Reading side-chain changes in a minibinder for an archaeal DNA-binding protein

The target, a double-stranded DNA-binding protein from a Candidatus Lokiarchaeota archaeon (possibly one domain of it): MSIMDELEKIKRRKLLELQKRALEKKRMEEEKKKREDIEANLPNDPRERLLMRWMTENAYEYFKQIKSRDTRITEVIENVLIMLINRGIMQNKLTYQQLLIIERKITGKGPTIKVKRAGKEVKDLTDEFKKIL

The starting design, an 83-residue minibinder: SPEDALRELVRIAVEIAERFLERKKKASSEEDLEDVLEELDEEADELAAIARERARQSGNPSADAIVEIVTIITALIQAIANQ

Structure prediction before any mutation:
């Protein structure tokens, strides 16, 4: 093995080290920016901050859609979540699929009285029940 | 009173969740973990069913609110357990 071959190995090794350092620096900068973006997007309301922390992004977005339709159900869910968080029961973020399961369990037993519409006749309880499902 | 009984059901639901977390931490095998999860599901479903039946019998609006809370607690616990 010639001296020129040894020099080429050293140069290549040095280049690889520089490339690794540049990639690591870039990765650290991207992680820092992601943390800063998350912090800047957090709501000022401590209750909403806690919900965003303990729900996945798509779960939180869907939860807000439920809230626009029915504030009573979402208020109960919020109170229960806060209670479970404070007792250390929550281990991972609530996912969108888990939130769908919870919503379905709640609405699957919705009171018949809530489906009556003001100013309209209720034709058949069976038909109204189908609309809820 | 019926309302006191339903509030006790809420406390029991939370205790079920706390016991599950403790047993999950102590589970030493996949079989132990599956046993803990199955037992949690059975207890949560049974508690929710008991709460619904008692509210149906009472007819009291405050009982309906407690049933809703118990239902949400048990559903959340089951969802968390199956992560």
């Amino acid at each position: 093995m010639s001296i020129m071959d040894e020099l080429e190995k050293i140069k290549r090794r040095k280049l690889l080290e520089l490339q690794k350092r540049a990639l690591e620096k870039k990765r650290m900068e991207e992680e820092k920016k992601k943390r800063e973006d998350i912090e800047a997007n957090l709501p000022n309301d401590p209750r909403e901050r806690l919900l965003m922390r303990w729900m996945t992004e798509n779960a939180y977005e869907y939860f807000k859609q439920i809230k626009s339709r029915d504030t009573r159900i979402t208020e109960v869910i919020e109170n229960v979540l806060i209670m479970l968080i404070n007792r250390g029961i929550m281990q991972n973020k609530l996912t969108y699929q888990q939130l769908l399961i919870i919503e379905r369990k709640i609405t699957g037993k919705g009171p018949t009285i809530k489906v009556k519409r003001a100013g309209k006749e209720v034709k058949d309880l069976t038909d109204e029940f189908k609309k809820i499902l | 009173s019926p309302e006191d009984a339903l509030r006790e059901l809420v406390r029991i639901a939370v205790e079920i969740a706390e016991r599950f977390l403790e047993r999950k931490k102590k589970a030493s095998s996949e079989e132990d973990l599956e046993d803990v999860l199955e037992e949690l599901d059975e207890e949560a479903d049974e508690l929710a069913a008991i709460a619904r039946e008692r509210a149906r019998q009472s007819g009291n609006p405050s009982a309906d609110a407690i049933v809703e809370i118990v239902t949400i607690i048990t559903a959340l616990i089951q969802a968390i357990a199956n992560q």

The site is a nonpolar patch edged by polar side chains. In the binder's third helix, Ile72, Ile73 and Leu76 surround target Val80, while nearby Gln78 hydrogen-bonds to target Lys105. The binder's first helix lies against target Arg87 and Ile89. All structures and outcomes here come from prediction, and real binding may differ.

Each trial changes the parent, the best binder so far. Its changes are carried forward only if the variant improves on that parent.

Q: Which is predicted to bind more tightly, A75Y+Q83F or the parent?

A: The parent, by far. Binder Ala75, in the third helix, nestles against target Ile102 and Lys105, and the binder's terminal Gln83 hydrogen-bonds to target Asn92, Gln98 and the Lys93 backbone. The variant cannot be placed reliably. Tyrosine may crowd its neighbours, and a phenylalanine side chain cannot make those bonds.

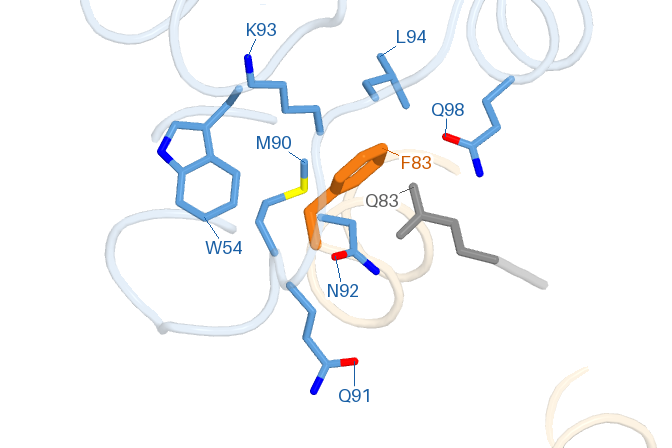
Q83F near target Asn92, Lys93 and Gln98, with the old side chain gray, the new one orange and target residues blue. In every panel, a dashed line is a polar contact in that particular model; the text counts only contacts that most of the models share.

Q: What is the expected effect of E68D+Q83A on binding?

A: It is likely much impaired. Glu68, in the binder's third helix, only grazes target Arg72, and aspartate keeps its charge with less reach. Alanine removes the hydrogen-bonding amide of binder Gln83, a plausible cost, although the variant's position is too uncertain to show this.

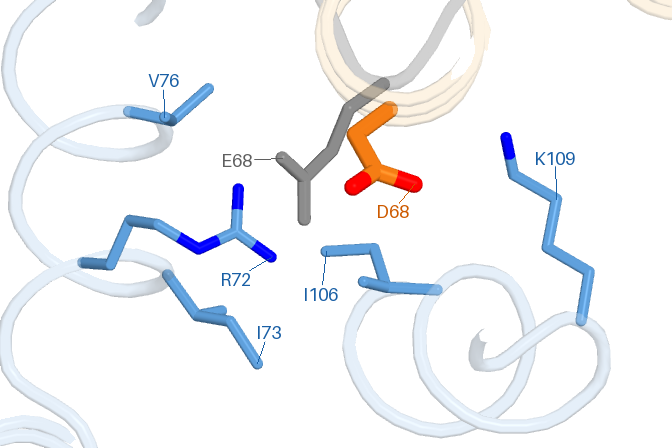
E68D near target Arg72, Ile73 and Lys109.

Q: Does L21W+T71E hold the target more tightly?

A: Seemingly not; its predicted grip loosens. In the binder's first helix, Leu21 touches target Ile89 and Gln91, whereas tryptophan keeps only Gln91. Third-helix Thr71 brushes target Lys105, but glutamate finds no lasting partner despite the opposite charge. The binder shifts, bringing its Val10 to target Met83 and taking its Leu76 off target Leu84 and Leu94, perhaps a poor exchange.

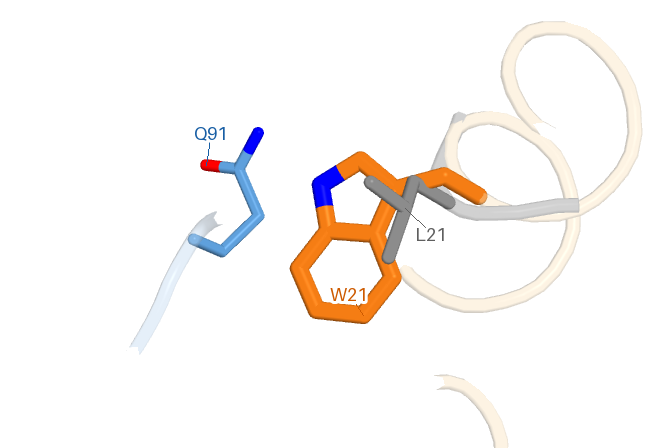
L21W beside target Gln91.

Q: Between A79V+Q83N and the parent, which should bind more tightly?

A: The prediction favors the parent. Ala79, late in the binder's third helix, rests against target Gln98 and hydrogen-bonds to it through the backbone. Valine adds bulk there, while asparagine shortens binder Gln83 and may leave its amide short of its partners. No dependable arrangement emerges, and the two effects cannot be separated.

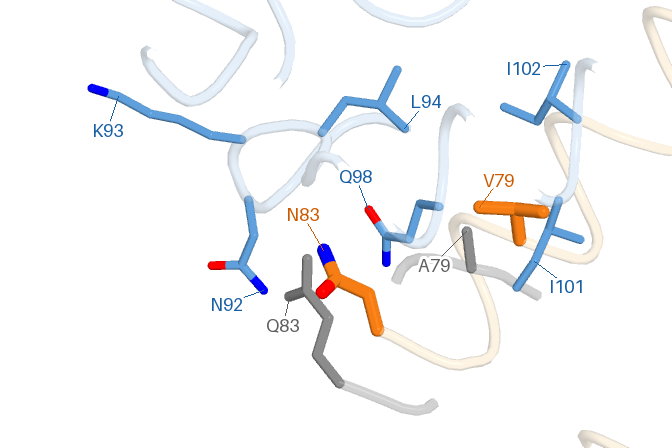
A79V+Q83N near target Asn92, Gln98 and Ile102.

Q: How is V14D+E18L expected to fare against the parent?

A: Likely far worse. In the binder's first helix, Val14 leans on target Arg87, while Glu18 forms a salt bridge with that arginine and touches target Ile89. Leucine cannot keep the bridge. Aspartate offers a replacement charge but is a poor helix former, and the variant has no clear placement.

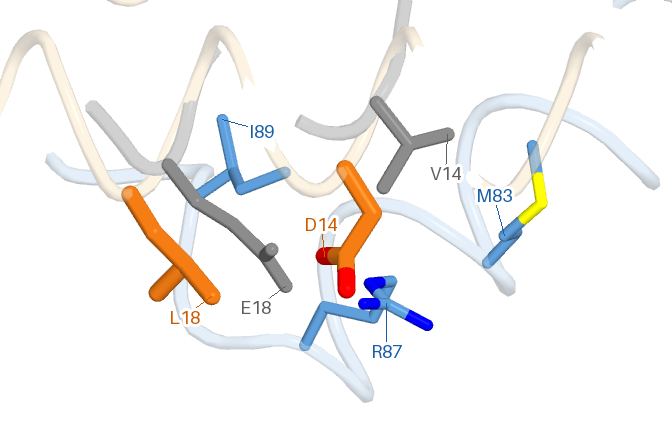
V14D+E18L near target Met83, Arg87 and Ile89.

Q: Does A75V+Q83L strengthen the binder's hold?

A: Seemingly not; the modelled hold is much weaker, with no trustworthy fit. Branched valine may sit badly where binder Ala75 meets target Ile102 and Lys105. Leucine approaches the size of binder Gln83 but lacks the amide that bonds to target Asn92 and Gln98.

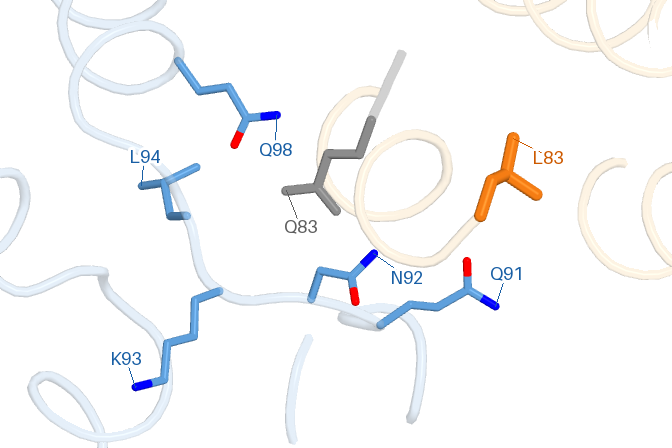
Q83L near target Asn92, Lys93 and Gln98.

Q: Compare A75R+Q78Y with the parent: which has the tighter predicted binding?

A: The parent, by a wide margin. Binder Ala75 and Gln78 both meet target Lys105 from the third helix. Arginine would bring a long, positive side chain near that lysine, and tyrosine might lose the glutamine's hydrogen bond. Both ideas are inferences, since the variant's position is unresolved.

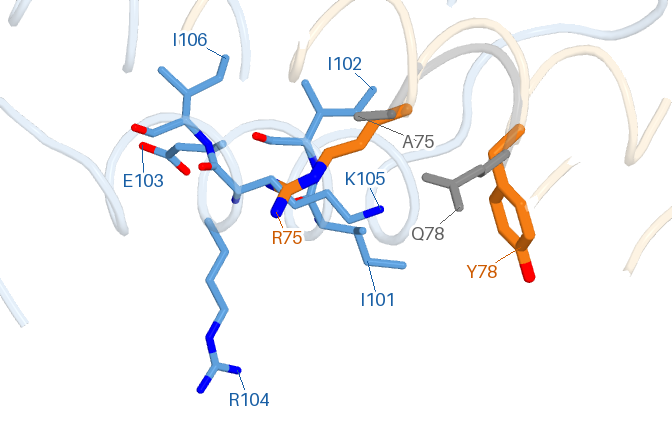
A75R+Q78Y near target Ile101, Ile102 and Lys105.

Q: What binding outcome is expected for L21Y+E68T?

A: Binding is likely impaired. Tyrosine keeps the contacts of binder Leu21 with target Ile89 and Gln91. Threonine at binder position 68 trades a faint touch on target Arg72 for one on target Ile106. The binder shifts, but these contacts do not readily explain the decline.

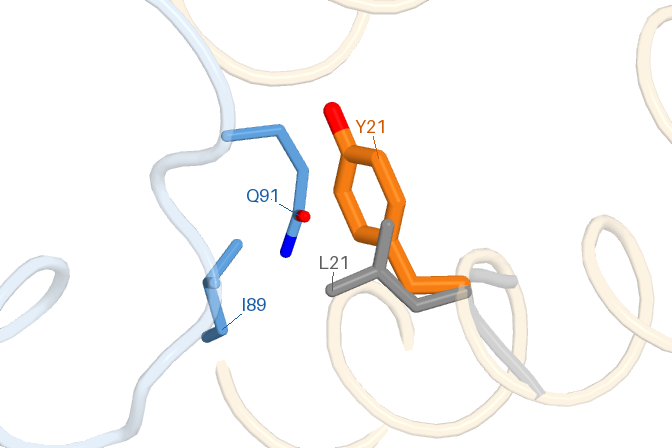
L21Y beside target Ile89 and Gln91.

Q: Does L21F+K24E grip the target more firmly?

A: Seemingly not; its computed grip loosens greatly, and its placement becomes uncertain. Phenylalanine puts a rigid ring where binder Leu21 meets target Ile89 and Gln91. Lys24, a turn along the same binder helix, has no consistent target contact, so any effect of reversing its charge may be indirect.

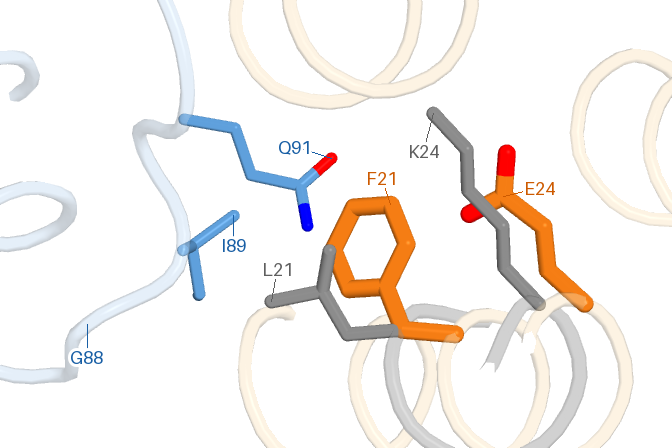
L21F+K24E near target Gly88, Ile89 and Gln91.

Q: Which is modelled as the tighter binder, L21N+V67I or the parent?

A: The parent, by a long way; the variant finds no convincing position. Polar asparagine at binder position 21 probably suits target Ile89 less well than leucine does. Val67, in the binder's third helix, has no regular target partner, though enlarging it could disturb the binder's own packing.

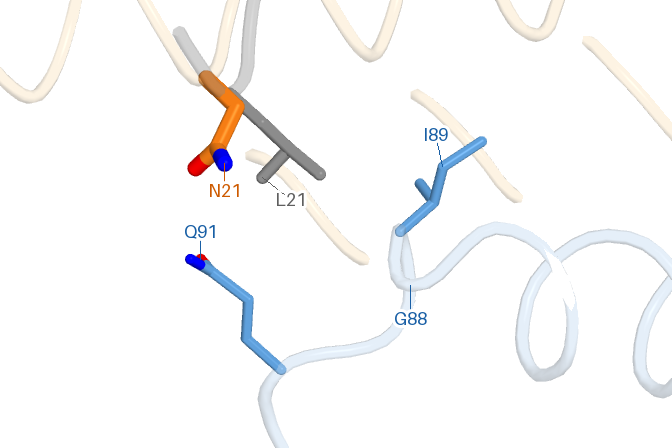
L21N near target Gly88, Ile89 and Gln91.

Q: What should E68P+I73V do to predicted binding?

A: It likely weakens it severely. Replacing binder Glu68, which lightly touches target Arg72, with proline removes a backbone hydrogen-bond donor and may bend the third helix. Valine also trims binder Ile73, which lies against target Val80 and Met83. No reliable complex is available to confirm either effect.

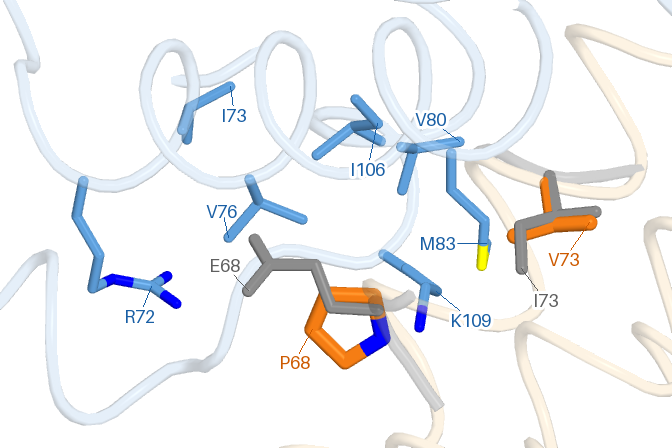
E68P+I73V near target Arg72, Val80 and Met83.

Q: Does A17H+L76W hold on more tightly than the parent?

A: Seemingly not; its predicted hold is far weaker and its position unclear. Binder Leu76 fits among target Val80, Leu81, Leu84, Leu94 and Ile102, a pocket that may be too small for tryptophan. Histidine also adds size and polarity where first-helix Ala17 meets target Ile89.

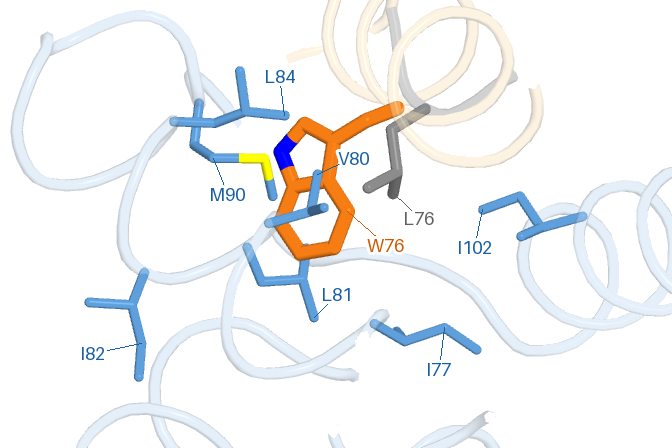
L76W among target Val80, Leu81, Leu84 and Ile102.

Q: Of T71I+Q78L and the parent, which is expected to bind more tightly?

A: The parent is. Both changes make the binder's third helix more nonpolar beside target Lys105, which Thr71 skims and Gln78 hydrogen-bonds. Leucine cannot accept that bond, so the lysine may lose a useful partner, though the variant cannot be positioned with confidence.

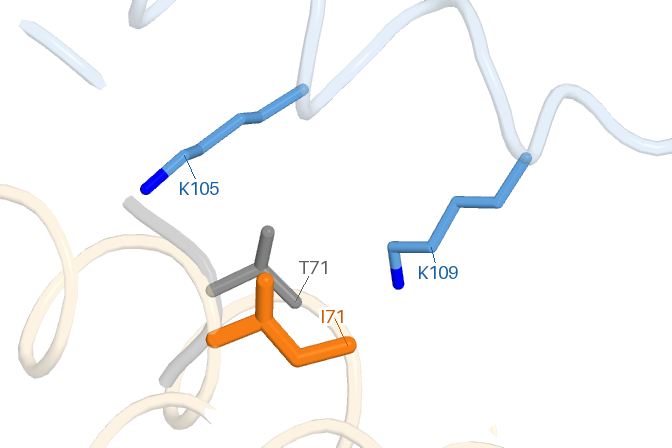
T71I near target Lys105 and Lys109.

Q: How is E18S+I69F expected to affect binding?

A: Binding likely suffers, and no firm arrangement is found. Short, neutral serine cannot reproduce the salt bridge from binder Glu18 to target Arg87. In the binder's third helix, Ile69 only just reaches target Val76 and Val80; whatever phenylalanine might add there, the pair is a net loss.

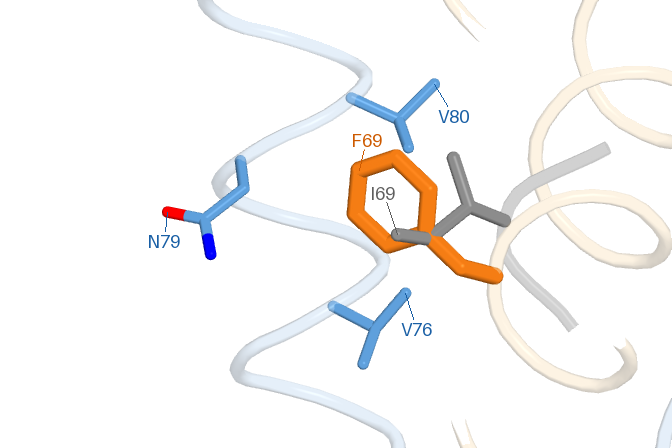
I69F near target Val76, Asn79 and Val80.

Q: Does V14L+L21V tighten the binder's grip?

A: Seemingly yes; the predicted gain is large, and this variant becomes the parent. In the binder's first helix, Leu14 keeps valine's contact with target Arg87 and also reaches target Met83. The smaller Val21 keeps target Ile89 but lets go of Gln91.

The binder shifts. Its Glu3 now meets target Glu128 and its Val10 meets target Met83 and Phe129, although its Leu76 leaves target Leu84. More nonpolar reach at one point and less two turns along may let the helix settle against more of the target, but neither change is tested alone.

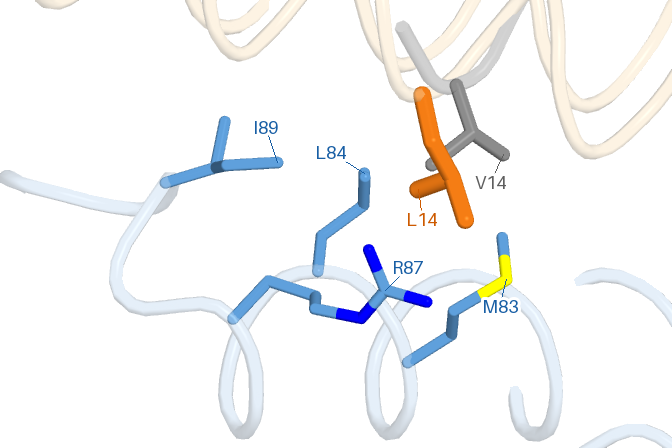
V14L near target Met83, Leu84, Arg87 and Ile89.

Q: Which has the stronger computed binding, A65E+E68R or the new parent?

A: The parent does. In its third helix, Ala65 rests on target Val122, and Glu68 now forms a salt bridge with target Arg72 and touches target Val115. In the variant, Glu65 contacts target Leu125 but lies near negative target Asp124, while Arg68 faces positive Arg72. Repulsion between like charges is a plausible cause.

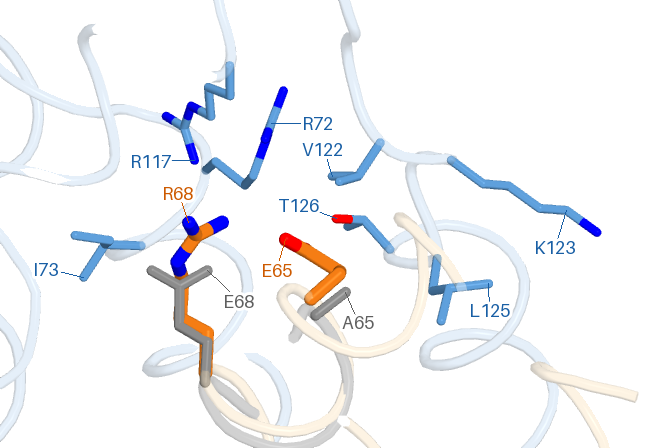
A65E+E68R near target Arg72, Val122 and Leu125.

Q: What outcome is expected for S62A+I73N?

A: Binding is likely much poorer, with no well-defined complex. In the parent, binder Ile73 sits against target Val80 and Phe129, oily surroundings that probably suit asparagine badly. Binder Ser62, early in the same helix, makes glancing contact with target Glu121 and Leu125, and alanine removes its hydroxyl.

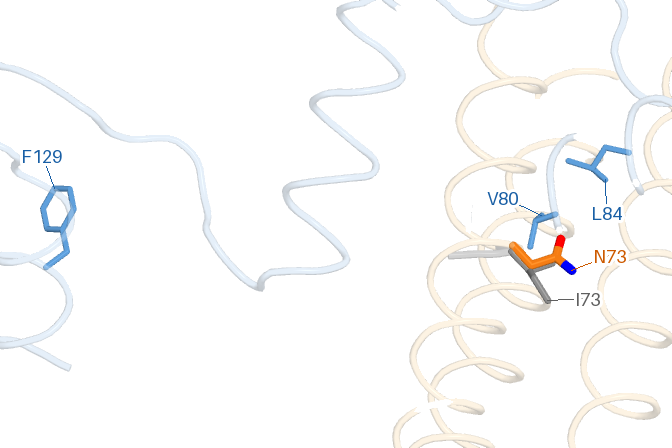
I73N near target Val80, Leu84 and Phe129.

Q: Does A79V+N82H hold the target more firmly?

A: Seemingly yes; predicted binding improves, and both changes are kept. Binder Val79 preserves alanine's contact and backbone hydrogen bond with target Gln98 while also reaching target Ile101 and Ile102. At position 82 of the same helix, neither asparagine nor histidine engages the target consistently. Elsewhere, binder Ser62 settles against target Glu121, and binder Glu68 against target Ile73.

Valine's added nonpolar contact is a plausible explanation, though it is not isolated. A79V also appears in the unfavorable pair with Q83N, so the accompanying change, the different parent or both may matter.

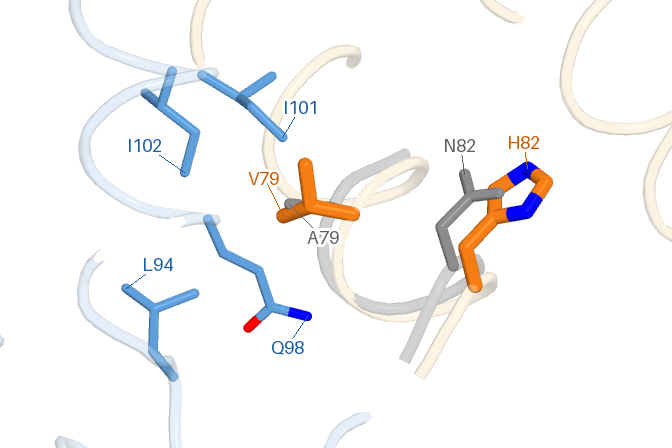
A79V+N82H near target Gln98, Ile101 and Ile102.

The best design overall carries V14L+L21V+A79V+N82H and is predicted to bind far better than the start: SPEDALRELVRIALEIAERFVERKKKASSEEDLEDVLEELDEEADELAAIARERARQSGNPSADAIVEIVTIITALIQVIAHQ

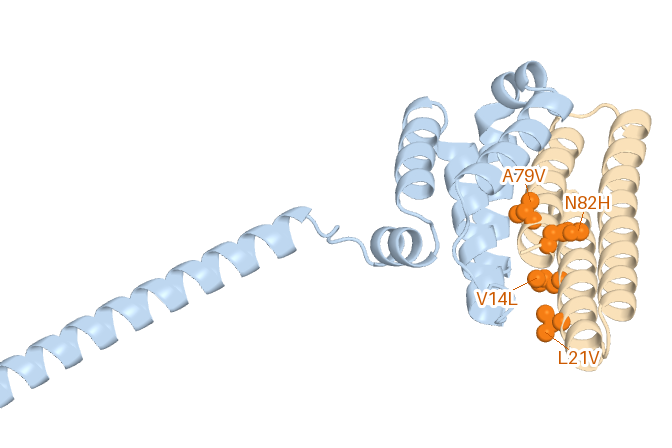
The final complex, with the target pale blue, the binder pale orange and the side chains that differ from the start as orange spheres.

For this target, the predictions favor an aliphatic core on the binder's third helix. Ile69, Ile72, Ile73, Leu76, Ile77 and Ile80 cover a surface that includes target Val76, Val80, Leu84, Met90, Ile102 and Phe129, flanked by a small binder Ala75 and a modestly larger Val79. On the first helix, they favor Leu14 together with Val21, in an arrangement that brings binder Leu6 and Val10 against target Phe129.

Around that core, they favor matched polar partners: salt bridges from binder Arg7, Glu18 and Glu68 to target Glu128, Arg87 and Arg72 respectively, and hydrogen bonds from binder Ser62 to target Glu121, Gln78 to target Lys105, and Gln83 to target Gln98 and the Lys93 backbone.

They disfavor binders with aromatic rings at 21 or 76, extra bulk at 75, polar replacements at 14, 21 or 73, proline within the third helix, like charges facing the target at 65 and 68, or loss of Glu18, Gln78 or Gln83. Because every trial pairs its changes, these preferences are firmer for the combinations than for any single position.